# Reading a minibinder interface, swap by swap

The starting design is a 67-residue minibinder with three helices, modelled against an RNA-binding protein from Gammaproteobacteria. Its second and third helices lie across a largely hydrophobic surface of target strands, while its N-terminal loop and first helix reach toward a more acidic region. All structures and outcomes here are predictions, and none has been checked in an experiment.

Target sequence: MSAYLVTLPEAEIPGISGVSADYFCADKENADICAELVRKGEKQASCSMKYWYQTGGKEGPEPMPQVGHLQVVTDWAGVPVAITQMTRVTEARFSDVTAEFAAAEGEGDKSLRWWRNAHWQFFSAECEELGIEMSEDTVLVLEHFRTVWAKPA

Starting design: MRVPRARFTEEERRERGMRRPGGPVAELREVYQMIVDIVAETGEPPSPELARLIEQLRALIERRARQ

This is the structural model for those sequences.
Amino acid sequence: MSAYLVTLPEAEIPGISGVSADYFCADKENADICAELVRKGEKQASCSMKYWYQTGGKEGPEPMPQVGHLQVVTDWAGVPVAITQMTRVTEARFSDVTAEFAAAEGEGDKSLRWWRNAHWQFFSAECEELGIEMSEDTVLVLEHFRTVWAKPA
Amino acid sequence: MRVPRARFTEEERRERGMRRPGGPVAELREVYQMIVDIVAETGEPPSPELARLIEQLRALIERRARQ
């Protein structure tokens, strides 16, 4: 048993694939909350509808998130609070999001129940504005990242 | 009432200091400079890991500028 644990390599640190500056969420209160969670290392994941990378909004599809991408995380006002590096990108239906992912998002009480309630409301509002249907089968792009710099308190 | 928009136009992102991945070299340089500036404001050298990432970003920008 312990031989397998000893022989496993450390995960390789991904190389840089790009850089951006952005905040999370679509309003001031949530953006500021998420920025602080990232700064504290409590938020290590995020998600969005795959729609944005397939169909996209008015300006067309956005580039897919890439492992190794650096982000300067800002608050709503654009003030930098952390730097993150993308470590994993996967896809899942809304119904298939796990308690592990909900905990990694770090929002609310970190439970899957809280996650589902908050994100159902958020994605339903997005879908209504876009004129598309939100359902349990709505495909999300799931992102994991690590904080590589945090603004001192 | 309208729910807040989940995605911003390029202009709105620019007004809020947002930058998109894979943008023009000038935009990459702006975010790079932002990183250098915020690290410098702490008054301490970056960790070895962060320093390595910053150098990798600089090299990426130089590579793209030659294309």

On helix 2, the binder's Val31, Met34, Ile35 and Ile38 cover a patch that includes target Val19, Val72, Pro80 and Ile83. On helix 3, Leu50 meets target Trp149, and Leu53 and Leu57 meet target Ile16. Binder Arg7, Arg13 and Glu49 form salt bridges with target Glu62, Asp22 and Arg146, respectively.

Every swap is in the binder. Each mutant is built from, and compared with, the best design so far, called the parent sequence.

## Around the three helices

Gln56→Tyr, in helix 3, is predicted to bind far worse. The glutamine rests against target Ile16, but the tyrosine mutant cannot be placed on the target with confidence, so there are no reliable new contacts to explain the drop.

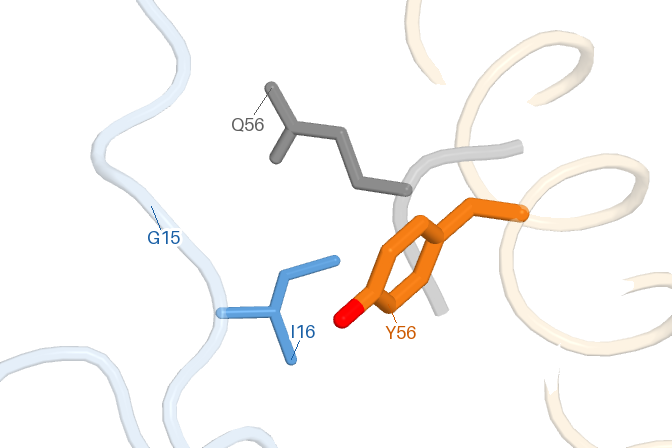
Gln56→Tyr beside target Gly15 and Ile16, with the old side chain in gray, the new one in orange and target residues in blue. Each close-up shows one of several predicted models, with close polar atoms joined by dashes; the text follows the consensus of the predictions, so the two can differ.

Arg16→Leu, in helix 1, is superior by the score and becomes the parent sequence. Arginine lies against target Tyr23 and Trp76, whereas leucine only grazes Tyr23. The binder shifts: its Arg7 loses its bonds to target Ser48 and Glu62, while its Met1 reaches target His119 and hydrogen-bonds through its backbone to Glu105 and Glu107. The benefit may come from this newly anchored N-terminus more than from the leucine itself.

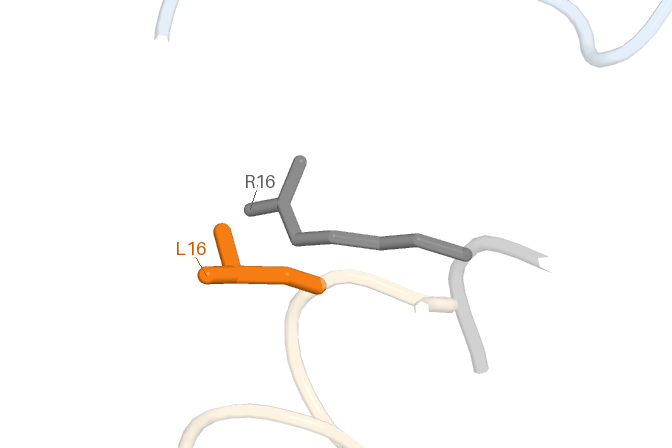
Arg16→Leu, with the old binder laid onto the new pose and no target residue near enough to draw.

Thr42→Ser, in helix 2, is about level by the score and is not kept. Threonine only brushes target Trp149 and Pro152 in this pose, and serine makes no lasting contact, so the missing methyl group seems to cost little here.

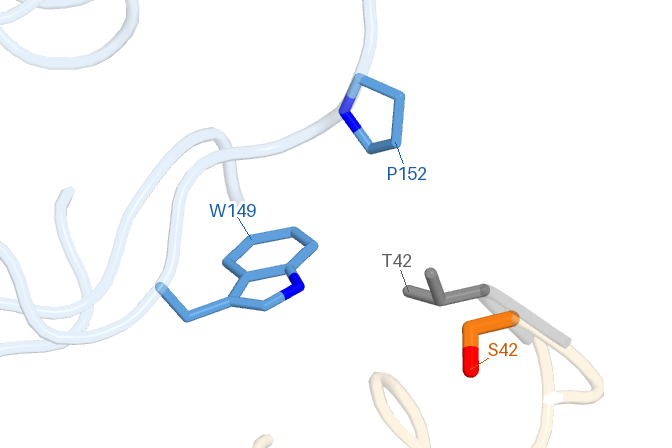
Thr42→Ser near target Trp149 and Pro152.

## The N-terminal loop and the helical face

The mutant combining Met1→Leu at the N-terminus with Leu57→Ile in helix 3 is predicted to bind worse. Leu1 retains methionine's backbone bonds and its contacts with target His119 and Phe122, adding Ser46 and Phe123. Ile57 extends from target Val19 to Ile16 and Leu70. These added contacts do not explain the decline, and neither swap can be blamed alone. Both are dropped.

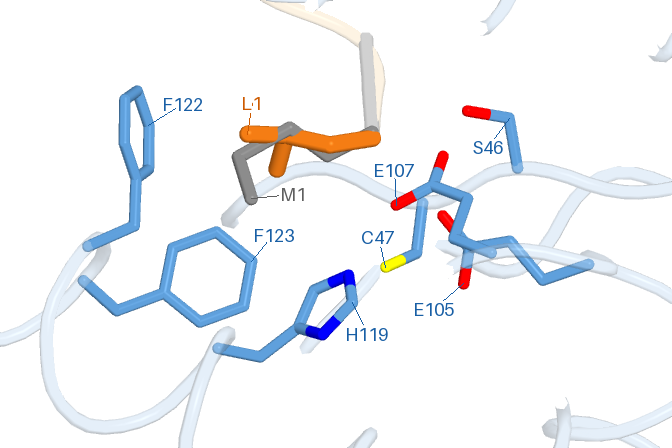
Met1→Leu among target Ser46, Cys47, Glu105, Glu107, His119, Phe122 and Phe123.

Ala6→Thr in the N-terminal loop, together with Arg19→Tyr in the loop after helix 1, is predicted to bind better, and both swaps carry forward. Position 6 trades a backbone hydrogen bond with target Gly57 for bonds with Lys58 and Glu59, and its new hydroxyl bonds to Glu62 and the Gly60 backbone. Position 19 moves from target Ala21 to Tyr23, Ala77 and Gly78. Either the hydrogen bonding or the aromatic packing could help, and their shares cannot be separated.

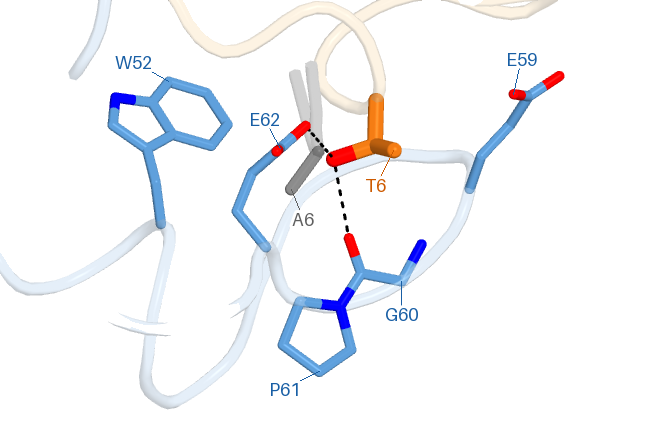
Ala6→Thr with target Trp52, Glu59, Gly60, Pro61 and Glu62.

Thr42→Ser, made on this new parent sequence, is far inferior by the score. Threonine now sits against target Trp149, and serine again holds no stable contact. Binder Arg5 also loses its hydrogen bonds to the target backbone. The methyl group may matter more once it is seated against the tryptophan, which would explain how one swap fares differently in two backgrounds.

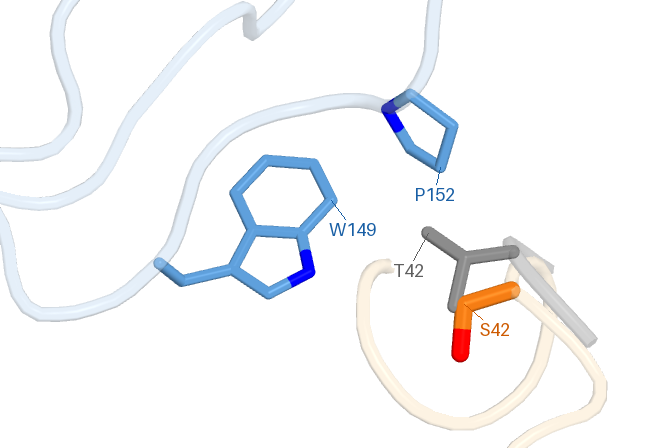
Thr42→Ser in the updated parent sequence, with target Trp149 and Pro152.

Arg2→Lys, in the N-terminal loop, is predicted to bind much worse. Lysine preserves the backbone bonds to target Ser46 and Cys47 and the salt bridge with Glu143, but loses the hydrogen bond to Gln71 and the close packing against Glu143. Positive charge alone appears insufficient: arginine's broad guanidinium group can engage several partners at once.

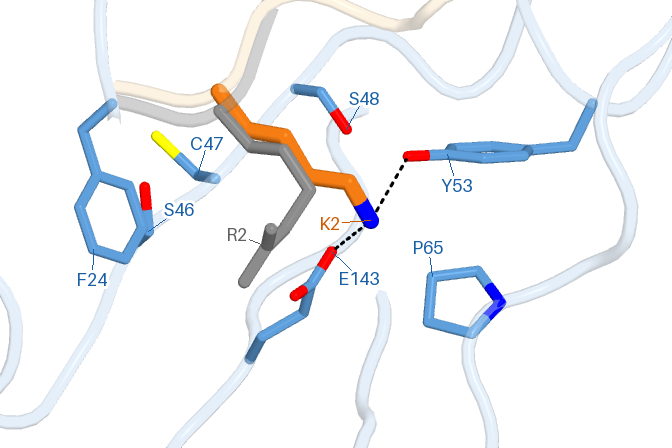
Arg2→Lys amid target residues including Phe24, Ser46, Cys47 and Glu143.

Arg5→Ala, in the same loop, is superior by the score and joins the parent sequence. It gives up a salt bridge with target Asp22 and hydrogen bonds to the backbones of Tyr23 and Cys25, keeping only its own backbone bond to Glu62. Meanwhile, binder Met1, Arg2 and Met18 gain contacts with target Cys25, Phe24 and Asp22, respectively, although binder Thr6 loses its bonds to Lys58 and Glu59. A small side chain may let the surrounding residues settle more favorably.

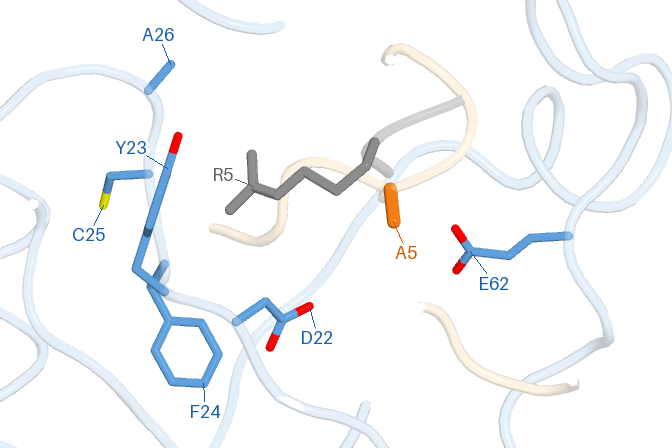
Arg5→Ala alongside target Asp22 through Ala26 and Glu62.

## The hydrophobic patch and its neighbors

Leu53→Ile, in helix 3, leaves predicted binding essentially unchanged, so leucine stays. Both isomers touch target Ile16, Leu70 and Val148, suggesting that this site accepts either branching pattern.

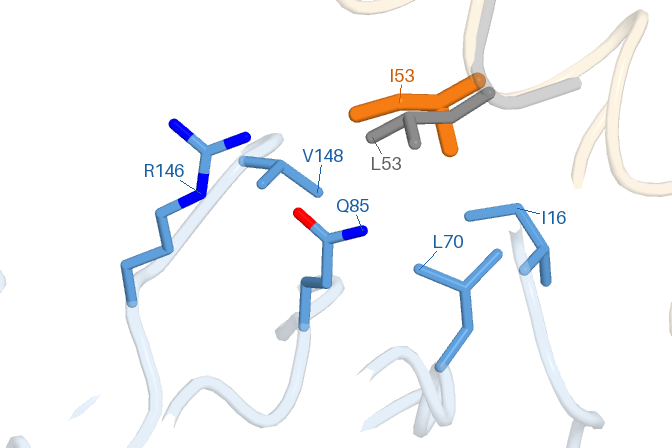
Leu53→Ile with target Ile16, Leu70, Gln85, Arg146 and Val148.

Pairing Tyr19→His in the connecting loop with Met34→Ala in helix 2 gives a mutant that is far inferior by the score. Tyrosine, which by now lies against target Ala21 and shares a backbone hydrogen bond with it, gives way to a histidine that merely skims target Tyr23. Alanine loses methionine's reach to target Val72 and Pro80, and the pose shifts. Either loss could be responsible.

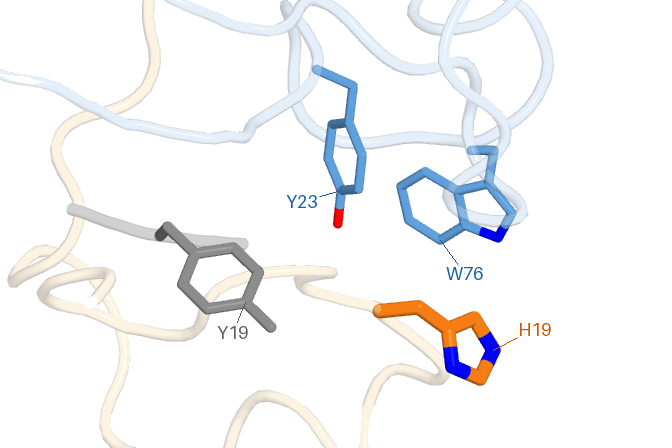
Tyr19→His near target Tyr23 and Trp76, with the old binder laid onto the new pose.

Leu60→Phe, in helix 3, is predicted to bind about as well as the parent sequence and is not adopted. The ring turns glancing contact with target Ile16, Ser17 and Gly18 into fuller packing, while target Leu70 exchanges binder Leu53 for Leu57. Covering more of this target loop seems to bring little net benefit.

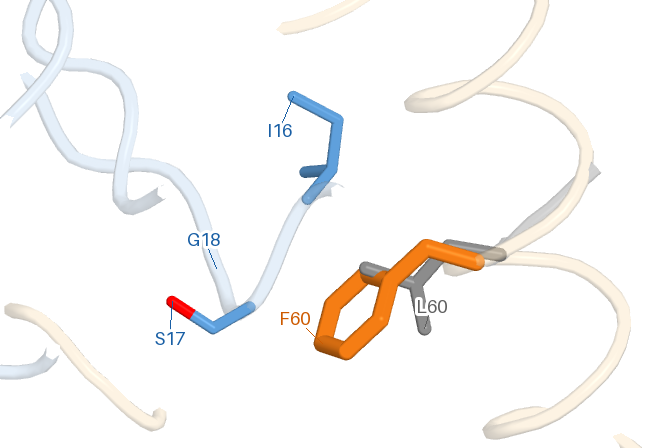
Leu60→Phe beside target Ile16, Ser17 and Gly18.

With Val31→Phe, in helix 2, predicted binding is far worse. Valine touches target Val19, and phenylalanine additionally reaches Ser20, Leu70 and Val72. However, the binder moves, separating its Arg2, Met18 and Pro21 from target Phe24, Asp22 and Glu62. The ring is probably too bulky to fit without displacing other parts of the interface.

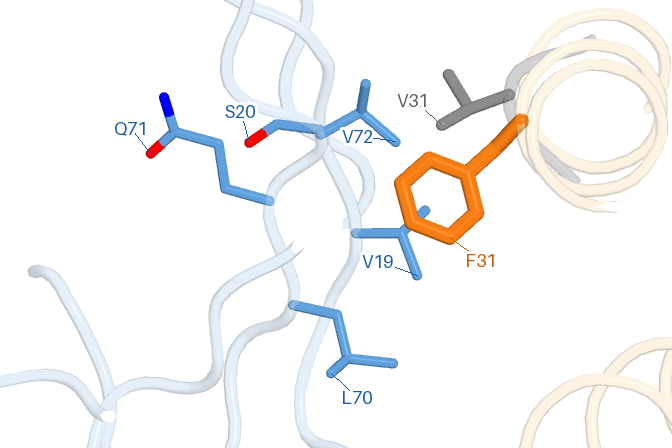
Val31→Phe with target Val19, Ser20, Leu70, Gln71 and Val72.

One helical turn along, Ile35→Phe is far inferior by the score. It keeps target Val72 and Ile83 and adds Leu70, but binder Val39 parts from target Trp149, and binder Thr42 from Pro152. The larger side chain may prop the end of helix 2 away from the surface.

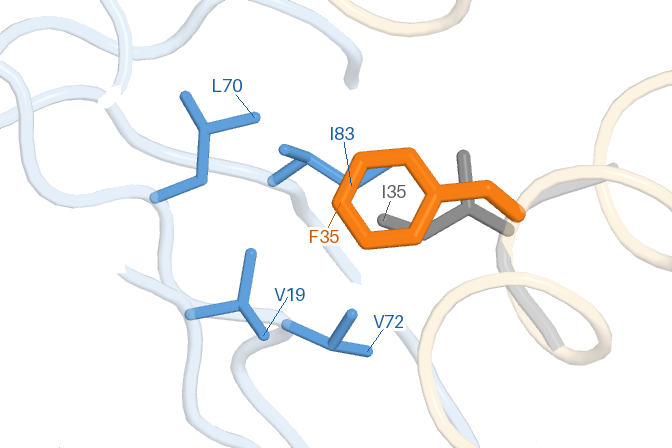
Ile35→Phe among target Val19, Leu70, Val72 and Ile83.

## Helix 1, the connecting loop and the tryptophan patch

Arg13→Glu, in helix 1, is predicted to bind far worse. In the parent sequence this arginine forms a salt bridge with target Glu59, whereas glutamate finds no steady partner. The pose changes, and binder Met1 loses its bonds to target Glu105 and Glu107. Replacing attraction with repulsion beside an acidic loop is a likely cause.

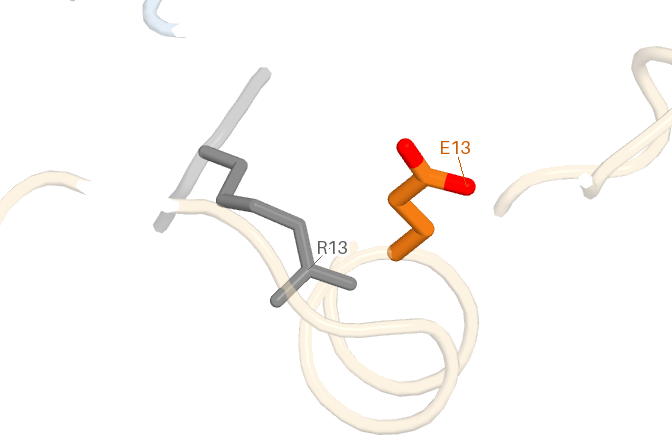
Arg13→Glu, with the old binder overlaid on the new pose and no target residue within drawing distance.

Val39→Tyr, in helix 2, is much inferior by the score. Valine leans on target Trp149, but tyrosine fails to hold any contact. The binder repositions, breaking the salt bridge from its Arg13 to target Glu59 and the backbone bond from its Tyr19 to target Ala21. This spot appears to suit a compact hydrophobic group better than a long, polar-tipped ring.

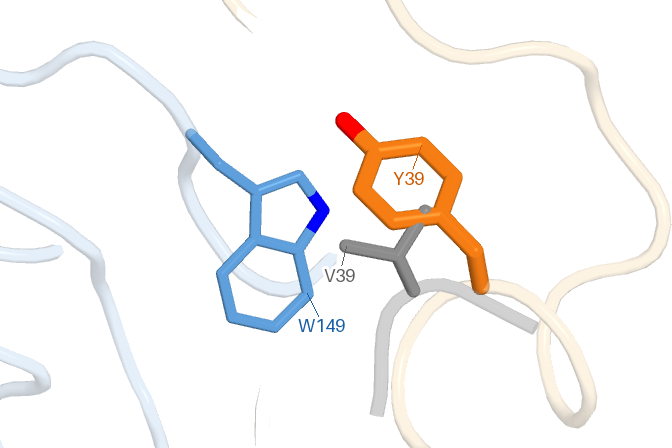
Val39→Tyr next to target Trp149.

Pro21→Leu in the connecting loop and Leu57→Phe in helix 3 are together predicted to bind far worse. Proline nestles against target Ser20, Glu62 and His69, while leucine reaches only Ala21. Phe57 keeps target Val19 but loses Ile16, and binder Tyr19 lets go of target Ala21. Both sites lose contacts, so the damage cannot be assigned to one swap.

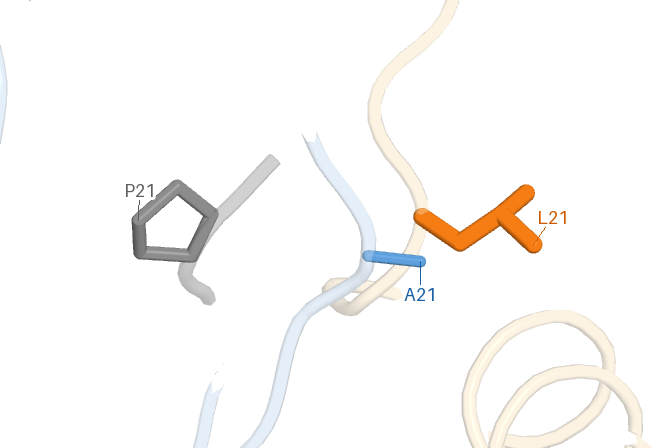
Pro21→Leu near target Ala21, with the old binder laid onto the new pose.

By the score, Leu50→Trp in helix 3 is far inferior. Leucine sits against target Trp149, whereas the new indole lies against target Leu8, Ile83 and Val148. Binder Met18, Tyr19 and Pro21 each lose an interaction too, which suggests that accommodating the bulk disturbs the connecting loop.

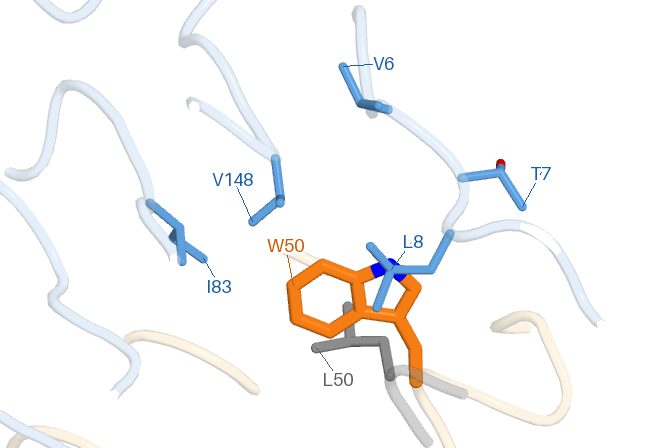
Leu50→Trp with target Val6, Thr7, Leu8, Ile83 and Val148.

Pro21→Tyr, in the connecting loop, is predicted to bind much worse. Tyrosine retains target His69, adds Pro63 and makes a backbone hydrogen bond with Val19, but gives up Ser20 and Glu62. Binder Val39 also loses target Trp149. Proline's rigid ring may hold the loop in a useful shape, a reading consistent with the leucine-containing mutant as well.

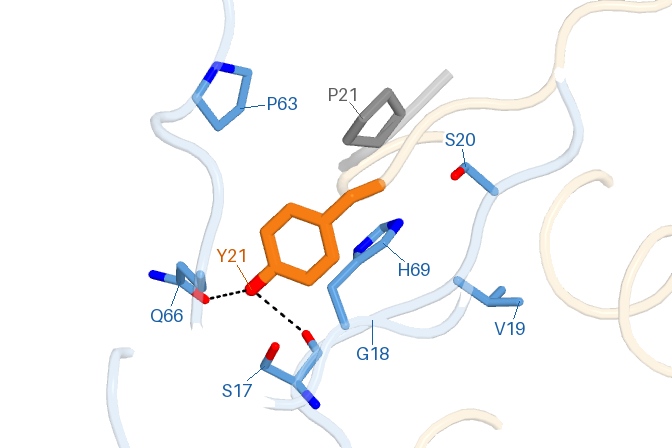
Pro21→Tyr amid target residues including Val19, Ser20, Pro63 and His69.

## What this target wants from a binder

The best design of the series carries Arg5→Ala, Ala6→Thr, Arg16→Leu and Arg19→Tyr. It is predicted to bind far better than the starting design, and its interface is modelled with confidence.

Final design: MRVPATRFTEEERRELGMYRPGGPVAELREVYQMIVDIVAETGEPPSPELARLIEQLRALIERRARQ

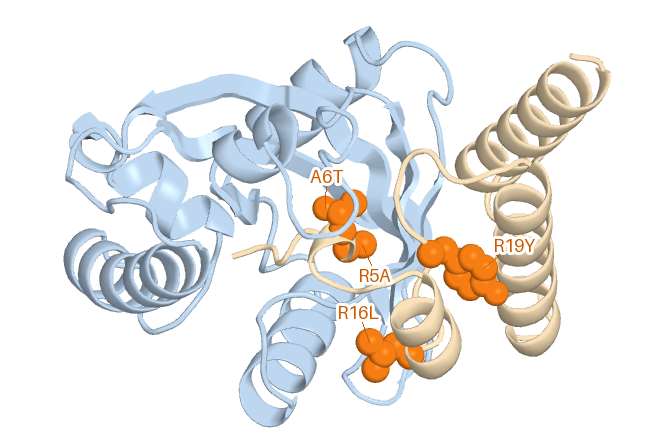
The whole final complex, with the target in pale blue, the binder in pale orange and side chains that differ from the start as orange spheres.

The predictions favor an N-terminal loop fastened by backbone hydrogen bonds to target Cys25, Ser46, Cys47, Glu62, Glu105 and Glu107. Binder Met1 lies against target His119 and Phe122, and position 2 prefers arginine to lysine for linking target Gln71 and Glu143. Arginine is not favored everywhere: alanine does better at position 5, and leucine at 16. Binder Thr6 and Tyr19 are supported as a pair. Further along, the models favor a positive residue at 13 facing target Glu59, and proline at 21 against target Ser20, Glu62 and His69.

Across the hydrophobic patch, the predictions favor moderately sized aliphatic side chains: binder Val31 on target Val19, Ile35 on target Val72 and Ile83, and Val39 and Leu50, joined by Thr42, around target Trp149. Binder Met34, Ile38 and Leu57 complete this surface, though none is varied alone. Position 53 tolerates isoleucine, and position 60 phenylalanine.

The swaps to avoid, on these predictions, are large aromatic rings at binder positions 21, 31, 35, 39, 50 and 56, a negative charge at 13, and trimming Thr42 once it rests on target Trp149. Extra contact at one position often comes with losses elsewhere, so the favored side chains are those that let the loops and helices sit on the target together.